# Editing a minibinder against a Plasmodium PIR protein

The target was a PIR superfamily protein from the malaria parasite Plasmodium ovale wallikeri. Its site was a mostly helical surface of aromatic, aliphatic and polar side chains.

Target sequence: MPGESSQALEGSPQFNQCDKIIVSKTDEVKEVCKKYLKYLDNSYTIWNEVKNGYDICILMNYWIYATLTGIYGSEKTSDNIDIAFSNFQLVWDNLVIDSIKRQFYERCKPNYEMFRHKD

Starting binder, 92 residues: MSKKERDEKLKKEIIKFFRKAAKKGKKLVKPGEEELSEKLRKIAAIHLAMLLEPKYGEPISEEVVDEALREVKMTPSLLKAVLFELQKYFKQ

Backbone model:
């Protein structure tokens, strides 16, 4: 398949990690993973500029949750979301992150604990 | 409704939300504070386009949010007030 994965060195390891996700509605969940990683990669500078104001990572975790709620709808939504967050944790465990961005990625790691009491 | 008309309606709703957040968070908003630089405003537009999408139930372009940020003369403390108000929305 020409053109795919030929550039394995730049940015590809992060995107490749999301491709390892196997869950219900896996293609949509992979896209959430990739969109979030792209966001973090593009946005670490604003974290440094506004961190005194509020914890942006808490809001981004709410974004993940709300987006997954939209993907799964009414079918076993809380179980599927929990599994998706666990898969995101595995992705984070395998990322190779520049030291300058590492703290931001770790602070913004997907974490289902804040949602456990809601469902 | 055309895309342009939809974007204008959405922009107006976003501005309304920013101003509501400023009123609710006026203890946080610092008087005389400088507006976000162009670079920071564009980055904030990316953040808010993602965060506002679930609230309005549709994709929001970064340009629509950037226009809204320019119109309200967004500042760091006003952005903080907006983020706190979004947090309340998501927690309900």
């Amino acid at each position: 398949m020409p053109g795919e994965s030929s550039q394995a060195l730049e940015g590809s390891p992060q995107f490749n990690q999301c491709d390892k996700i196997i869950v219900s509605k896996t293609d949509e969940v992979k896209e959430v993973c990739k969109k979030y990683l792209k966001y973090l990669d593009n946005s670490y500078t604003i974290w440094n500029e506004v961190k005194n104001g509020y914890d942006i990572c808490i809001l981004m975790n709410y974004w993940i949750y709300a987006t997954l709620t939209g993907i799964y709808g009414s079918e076993k939504t809380s179980d599927n979301i929990d599994i998706a967050f666990s898969n995101f944790q595995l992705v984070w465990d395998n990322l190779v992150i520049d030291s300058i961005k590492r703290q931001f990625y770790e602070r913004c790691k997907p974490n289902y604990e804040m949602f456990r009491h809601k469902d | 409704m055309s895309k342009k008309e939809r974007d204008e309606k959405l922009k107006k709703e976003i501005i309304k939300f920013f101003r509501k957040a400023a009123k609710k968070g006026k203890k946080l908003v610092k008087p005389g504070e400088e507006e976000l630089s162009e670079k920071l405003r564009k980055i904030a537009a990316i953040h808010l386009a993602m965060l506002l999408e679930p609230k309005y139930g549709e994709p929001i372009s970064e340009e629509v949010v950037d226009e809204a940020l320019r119109e309200v003369k967004m500042t760091p403390s006003l952005l903080k007030a907006v983020l706190f108000e979004l947090q309340k929305y998501f927690k309900q």

Initially, the binder's second helix lay against target residues including Tyr39, Ile46 and Trp63, while its fourth met target Leu59 and Tyr62. All structures and binding effects described here were predicted computationally, not measured. Each candidate was built from, and compared with, the best design so far, called the reference.

## M50Y/L86E

M50Y/L86E seemed to diminish predicted affinity and was discarded. Binder Met50 had rested against target Lys35, Tyr39, Met60 and Trp63, while binder Leu86 grazed target Leu59. The candidate could not be placed reliably. A rigid ring may have fitted less well than flexible methionine, or the new charge may have interfered.

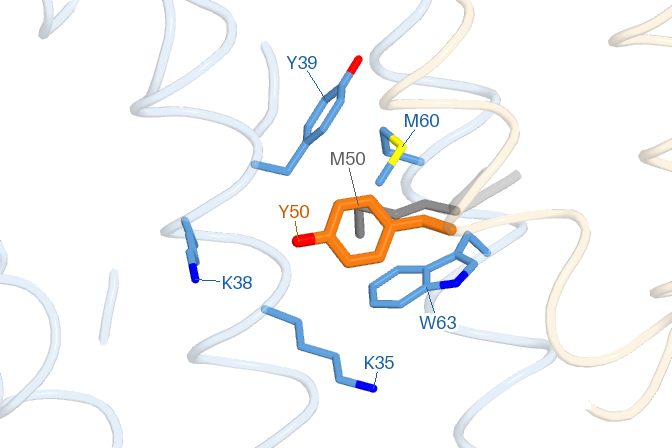
M50Y, with the old side chain gray, the new one orange, and target Lys35, Lys38, Tyr39, Met60 and Trp63 blue. Dashes in these pictures mark polar contacts in a single prediction; the text follows the consensus of the predictions, so the two can differ.

## L40Y/L51K

The L40Y/L51K variant was predicted to bind less tightly than the reference and was dropped. Binder Leu40 had touched target Glu49, and binder Leu51 had met target Leu59, Met60 and Trp63. No dependable pose emerged, possibly because burying lysine among hydrophobic side chains is costly.

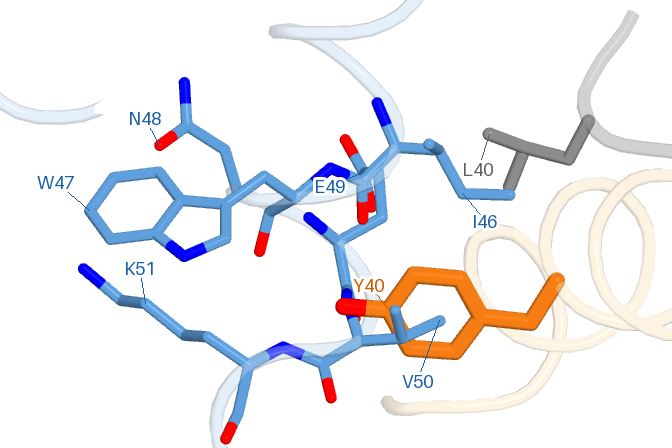
L40Y, overlaid on the reference pose, near target Ile46, Glu49 and Val50.

## E53D/L83E

With E53D/L83E, the binder's modelled hold became looser, and the reference stood. Binder Glu53 had formed a salt bridge with target Lys35, and binder Leu83 had covered target Leu59. The new arrangement was uncertain, but either a shorter acid or a charge beside leucine could have been unfavorable.

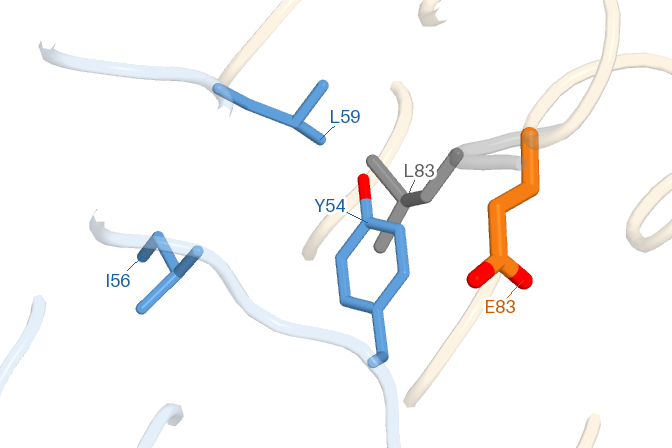
L83E beside target Tyr54, Ile56 and Leu59.

## E13I/G25N

Predicted binding after E13I/G25N improved greatly, and this candidate became the reference. Neither binder position, 13 in the first helix or 25 in a loop, touched the target steadily before or after. Elsewhere, binder Ile43 and Leu51 gained contact with target Thr45 and Tyr39, respectively, while binder Met50 left target Met60. These shifts did not readily explain so large a gain.

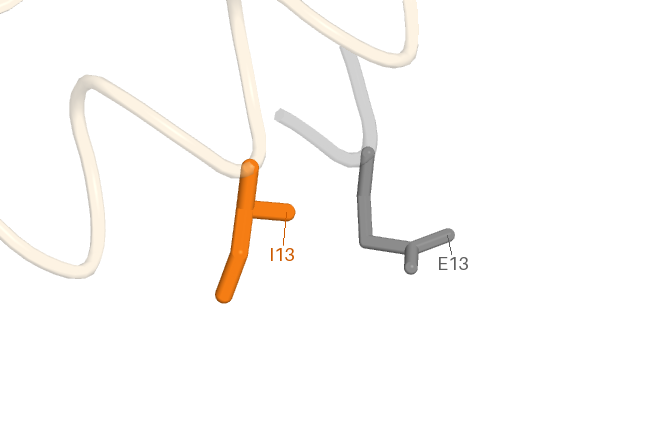
E13I, with no target residue close enough to draw.

## A44K/F90A

As a result of A44K/F90A, much predicted affinity was lost, and neither edit was kept. Binder Phe90 had lain against target Leu59, Tyr62, Trp63 and Ala66, while binder Ala44 brushed target Ile46. No reliable pose was found. Removing the ring probably sacrificed hydrophobic packing, although lysine might also have crowded the interface.

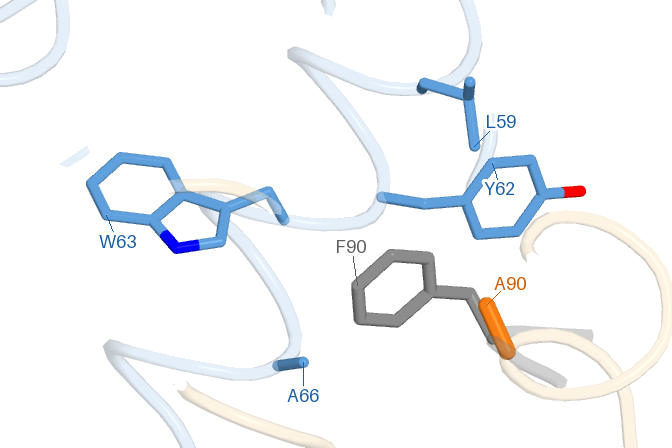
F90A, overlaid on the reference pose, with target Leu59, Tyr62, Trp63 and Ala66.

## I43A/P54V

Within the binder, I43A/P54V increased predicted affinity, giving a new reference. Binder Ala43 kept isoleucine's contacts with target Thr45 and Ile46 but released Asn42. Binder Val54 only skimmed target Trp63, where proline had packed, along with Ala66 and Thr67. Meanwhile, binder Ile46 reached target Asn42, and binder Met50 reached target Lys38. The smaller alanine may have let the helix settle, though neither edit was tested alone.

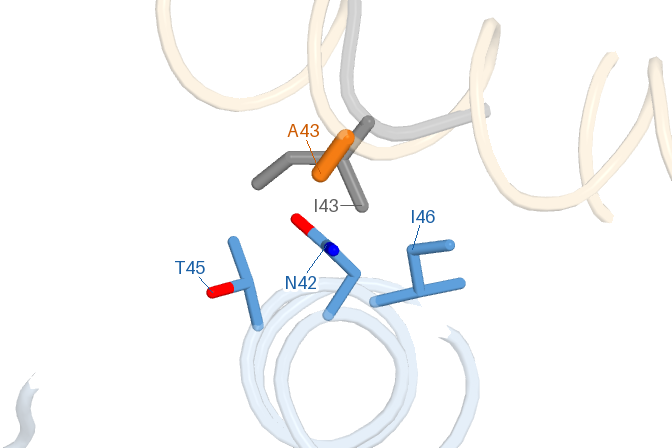
I43A beside target Asn42, Thr45 and Ile46.

## A43L/Q87N

A43L/Q87N seemed to diminish computed affinity sharply and was rejected. Binder Leu43 traded target Thr45 for Asn42, and binder Ile46 lost target Lys38 and Asn42, suggesting that restored bulk displaced the helix. Shortening binder Gln87 may also have mattered, since asparagine kept target Leu59 but lost Tyr54 and Asp55.

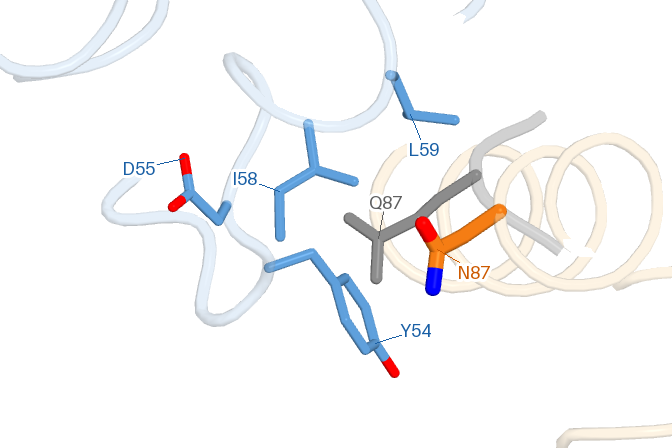
Q87N with target Tyr54, Asp55, Ile58 and Leu59.

## L79M/F90W

The L79M/F90W variant was expected to bind far less tightly than the reference and was set aside. Binder Leu79 had packed against target Val50, whereas methionine merely grazed target Ile46. Binder Trp90 added target Trp63 to phenylalanine's contacts with Leu59 and Tyr62, but binder Met50 lost target Lys38. A larger ring did not necessarily mean a better fit.

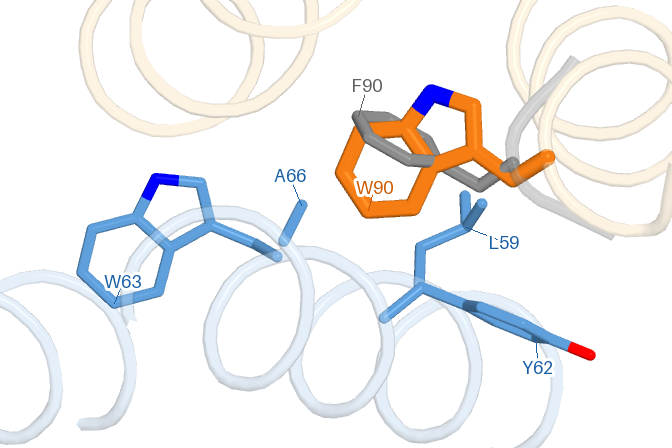
F90W among target Leu59, Tyr62, Trp63 and Ala66.

## L51W/K80T

L51W/K80T loosened the predicted hold and was not retained. Binder Trp51 kept leucine's partners and added target Ile56, while binder position 80 shifted from target Val50 to Gly53 and Tyr54. However, binder Met50 lost its backbone hydrogen bond to target Trp63, and binder Phe90 left target Leu59. The bulky indole may have displaced its neighbors.

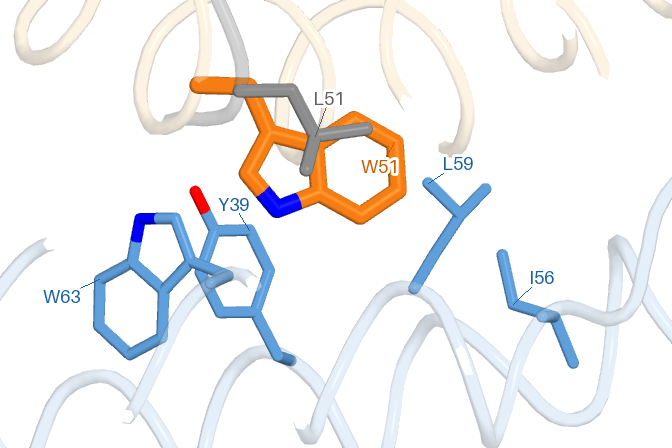
L51W with target Tyr39, Ile56, Leu59 and Trp63.

## L40E/E53I

Modelled binding after L40E/E53I deteriorated greatly, leaving the reference unchanged. Binder Leu40 had contacted target Thr45, Ile46 and Glu49, and binder Glu53 had paired with target Lys35. With no trustworthy pose, repulsion from target Glu49 and removal of the salt bridge remained only possible causes.

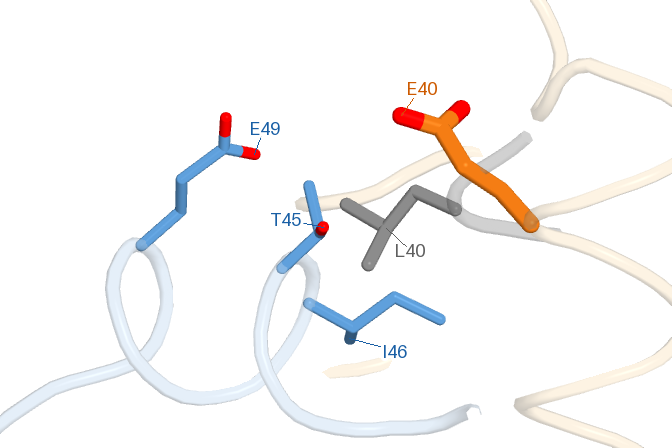
L40E near target Thr45, Ile46 and Glu49.

## M50K/L83Q

M50K/L83Q brought a large loss of predicted affinity and was discarded. Binder Met50 had nestled among target Lys35, Lys38, Tyr39 and Trp63, and binder Leu83 against target Tyr54 and Leu59. The candidate's placement was unresolved. Both edits put polar groups at packing positions, and the target's lysines may have repelled the new one.

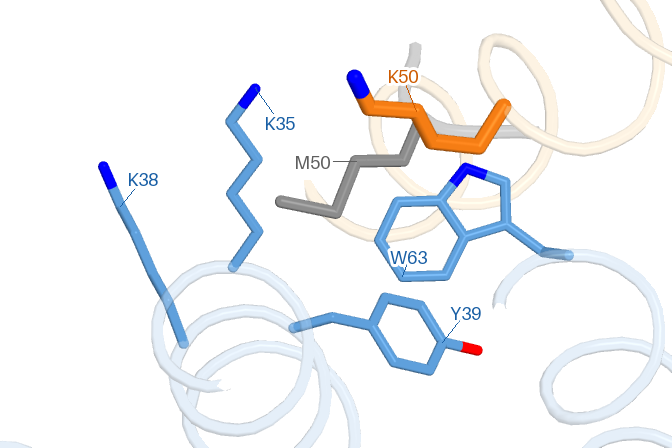
M50K among target Lys35, Lys38, Tyr39 and Trp63.

## L40G/K80N

L40G/K80N increased the binder's computed affinity, and both edits entered the reference. Binder Gly40 only brushed target Thr45 and Glu49, where leucine had packed, but binder Leu36 now lay against that glutamate and binder Ser37 hydrogen-bonded to it. Binder Ala43 also gained target Asn42. Removing the side chain plausibly let the adjoining loop approach, although binder Asn80, which kept lysine's contact with target Val50, may have contributed.

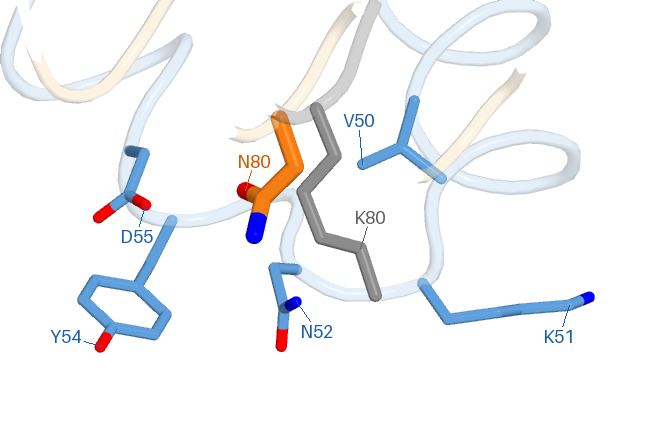
K80N near target Val50, Lys51, Asn52, Tyr54 and Asp55.

## L51I/P76S

L51I/P76S seemed to diminish predicted affinity severely and was dropped. Binder Ile51 kept target Leu59 but lost Tyr39 and Trp63, suggesting that branching nearer the backbone suited this patch poorly. Binder Pro76 had rested on target Val50, whereas serine scarcely touched it or target Glu49.

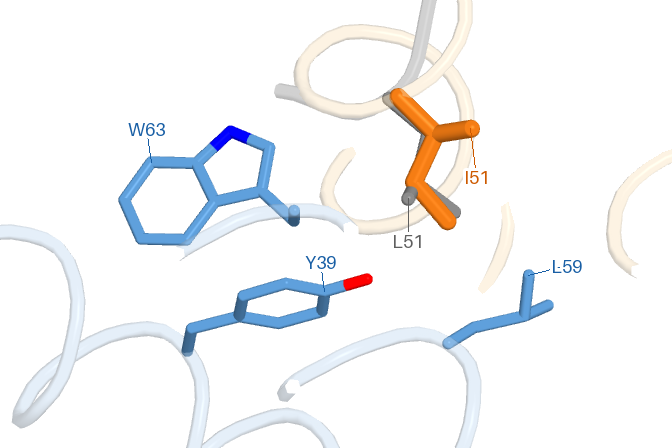
L51I beside target Tyr39, Leu59 and Trp63.

## L51I/P76D

The L51I/P76D variant was predicted to bind far less tightly than the reference, which was retained. Binder Asp76 kept target Val50 and added hydrogen bonds with target Lys51 and Asn52. Binder Ile51 reached target Tyr39 and Leu59 but again missed Trp63. The repetition cast suspicion on isoleucine, although both candidates also removed the proline.

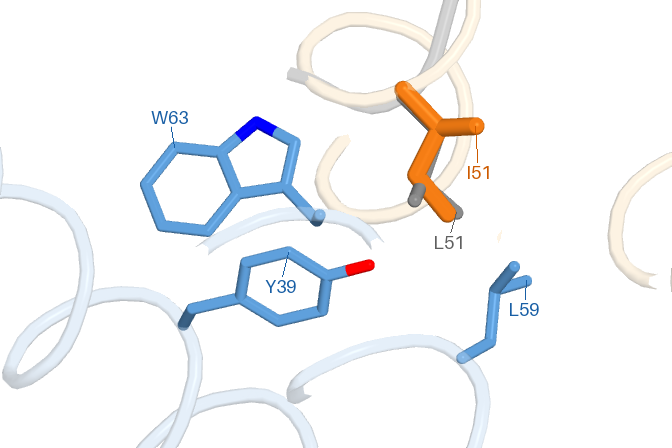
L51I, from L51I/P76D, with target Tyr39, Leu59 and Trp63.

## P31K/V72E

P31K/V72E left the modelled hold neither appreciably tighter nor looser and was not adopted. Binder positions 31, in a loop, and 72, in the third helix, made no steady target contact in either form. Binder His47 gained a hydrogen bond to the backbone of target Ser43, without evident benefit.

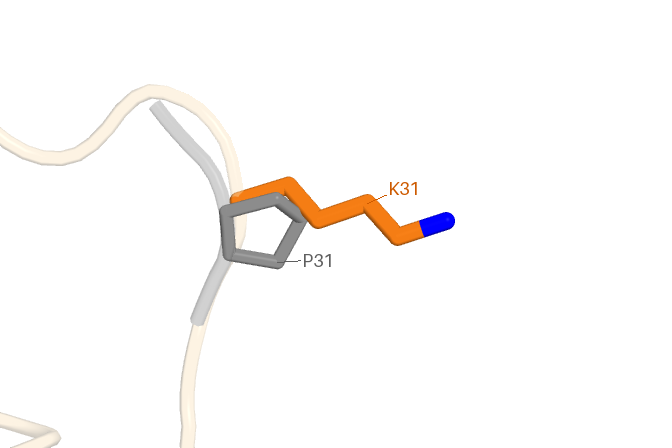
P31K, with no target residue near enough to show.

## L79W/L86D

Predicted binding after L79W/L86D deteriorated, so the reference stood. Binder Trp79 kept target Val50 and added Ile46, and binder Asp86 packed against target Leu59, which leucine had only grazed. Yet binder His47 lost its hydrogen bonds to target Tyr39. That loss, or a charge against a hydrophobic surface, may have outweighed the added packing.

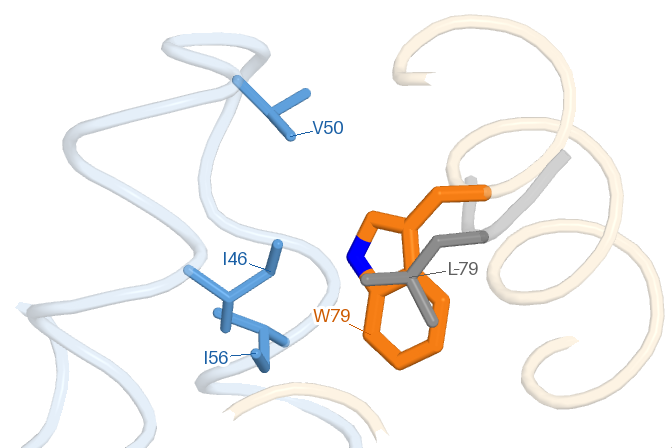
L79W with target Ile46, Val50 and Ile56.

## I46N/H47L

As a result of I46N/H47L, computed affinity was lost, and the edits were rejected. Binder His47 had hydrogen-bonded to target Tyr39 and Ser43 while also touching Asn42, Ile46 and Ile56. Leucine, whose side chain cannot hydrogen-bond, kept only packing against target Tyr39. Binder Asn46 lost target Lys38 and gained a hydrogen bond to target Asn42, apparently too little compensation.

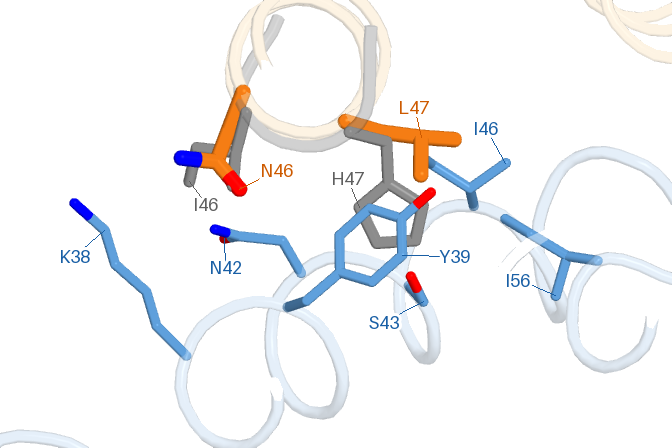
H47L and I46N with target Lys38, Tyr39, Asn42, Ser43, Ile46 and Ile56.

## I46L/E53D

Within the binder, I46L/E53D decreased predicted affinity and was not kept. Binder Leu46 retained target Lys38 but lost Asn42, and binder His47 lost a hydrogen bond to target Tyr39. Neither acid at binder position 53 contacted the target steadily, so the altered shape at position 46 seemed the likelier cause.

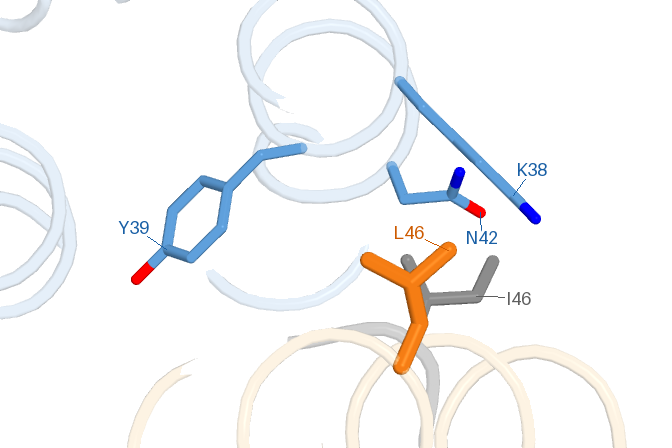
I46L beside target Lys38, Tyr39 and Asn42.

## The resulting design and the target's preferences

The best design combined E13I/G25N, I43A/P54V and L40G/K80N. It had a confidently modelled interface and was predicted to bind far better than the start.

Final sequence: MSKKERDEKLKKIIIKFFRKAAKKNKKLVKPGEEELSEKGRKAAAIHLAMLLEVKYGEPISEEVVDEALREVKMTPSLLNAVLFELQKYFKQ

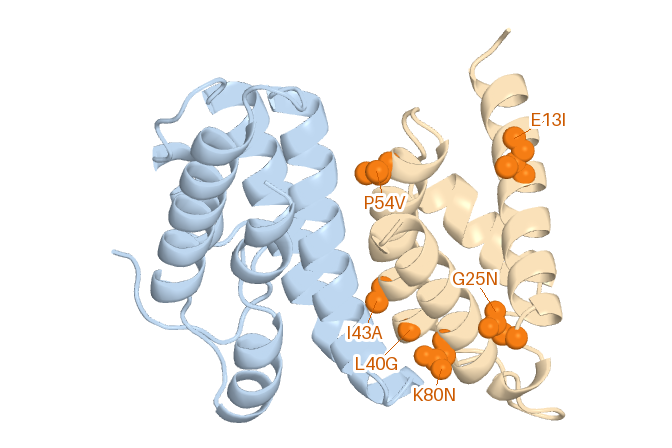
The final complex, with the target pale blue, the binder pale orange and side chains differing from the start as orange spheres.

The predictions favored a hydrophobic center, with binder Met50, Leu51, Leu83 and Phe90 covering the patch formed by target Tyr39, Leu59, Tyr62 and Trp63. Beside it, they favored binder His47 hydrogen-bonding to target Tyr39 and Ser43, and binder Ile46 spanning target Lys38 and Asn42.

Near target Thr45, they favored small residues, binder Gly40 and Ala43, with binder Leu36 and Ser37 reaching target Glu49 and binder Pro76, Leu79 and Asn80 surrounding target Val50. Binder Ile13 and Asn25 were favored together, for reasons the contacts did not reveal.

Because edits came in pairs, these individual preferences remained inferences. Overall, the predictions favored keeping charges out of the hydrophobic center, avoiding larger rings or altered branching there, and preserving the histidine's hydrogen bonds rather than adding bulk for extra contact.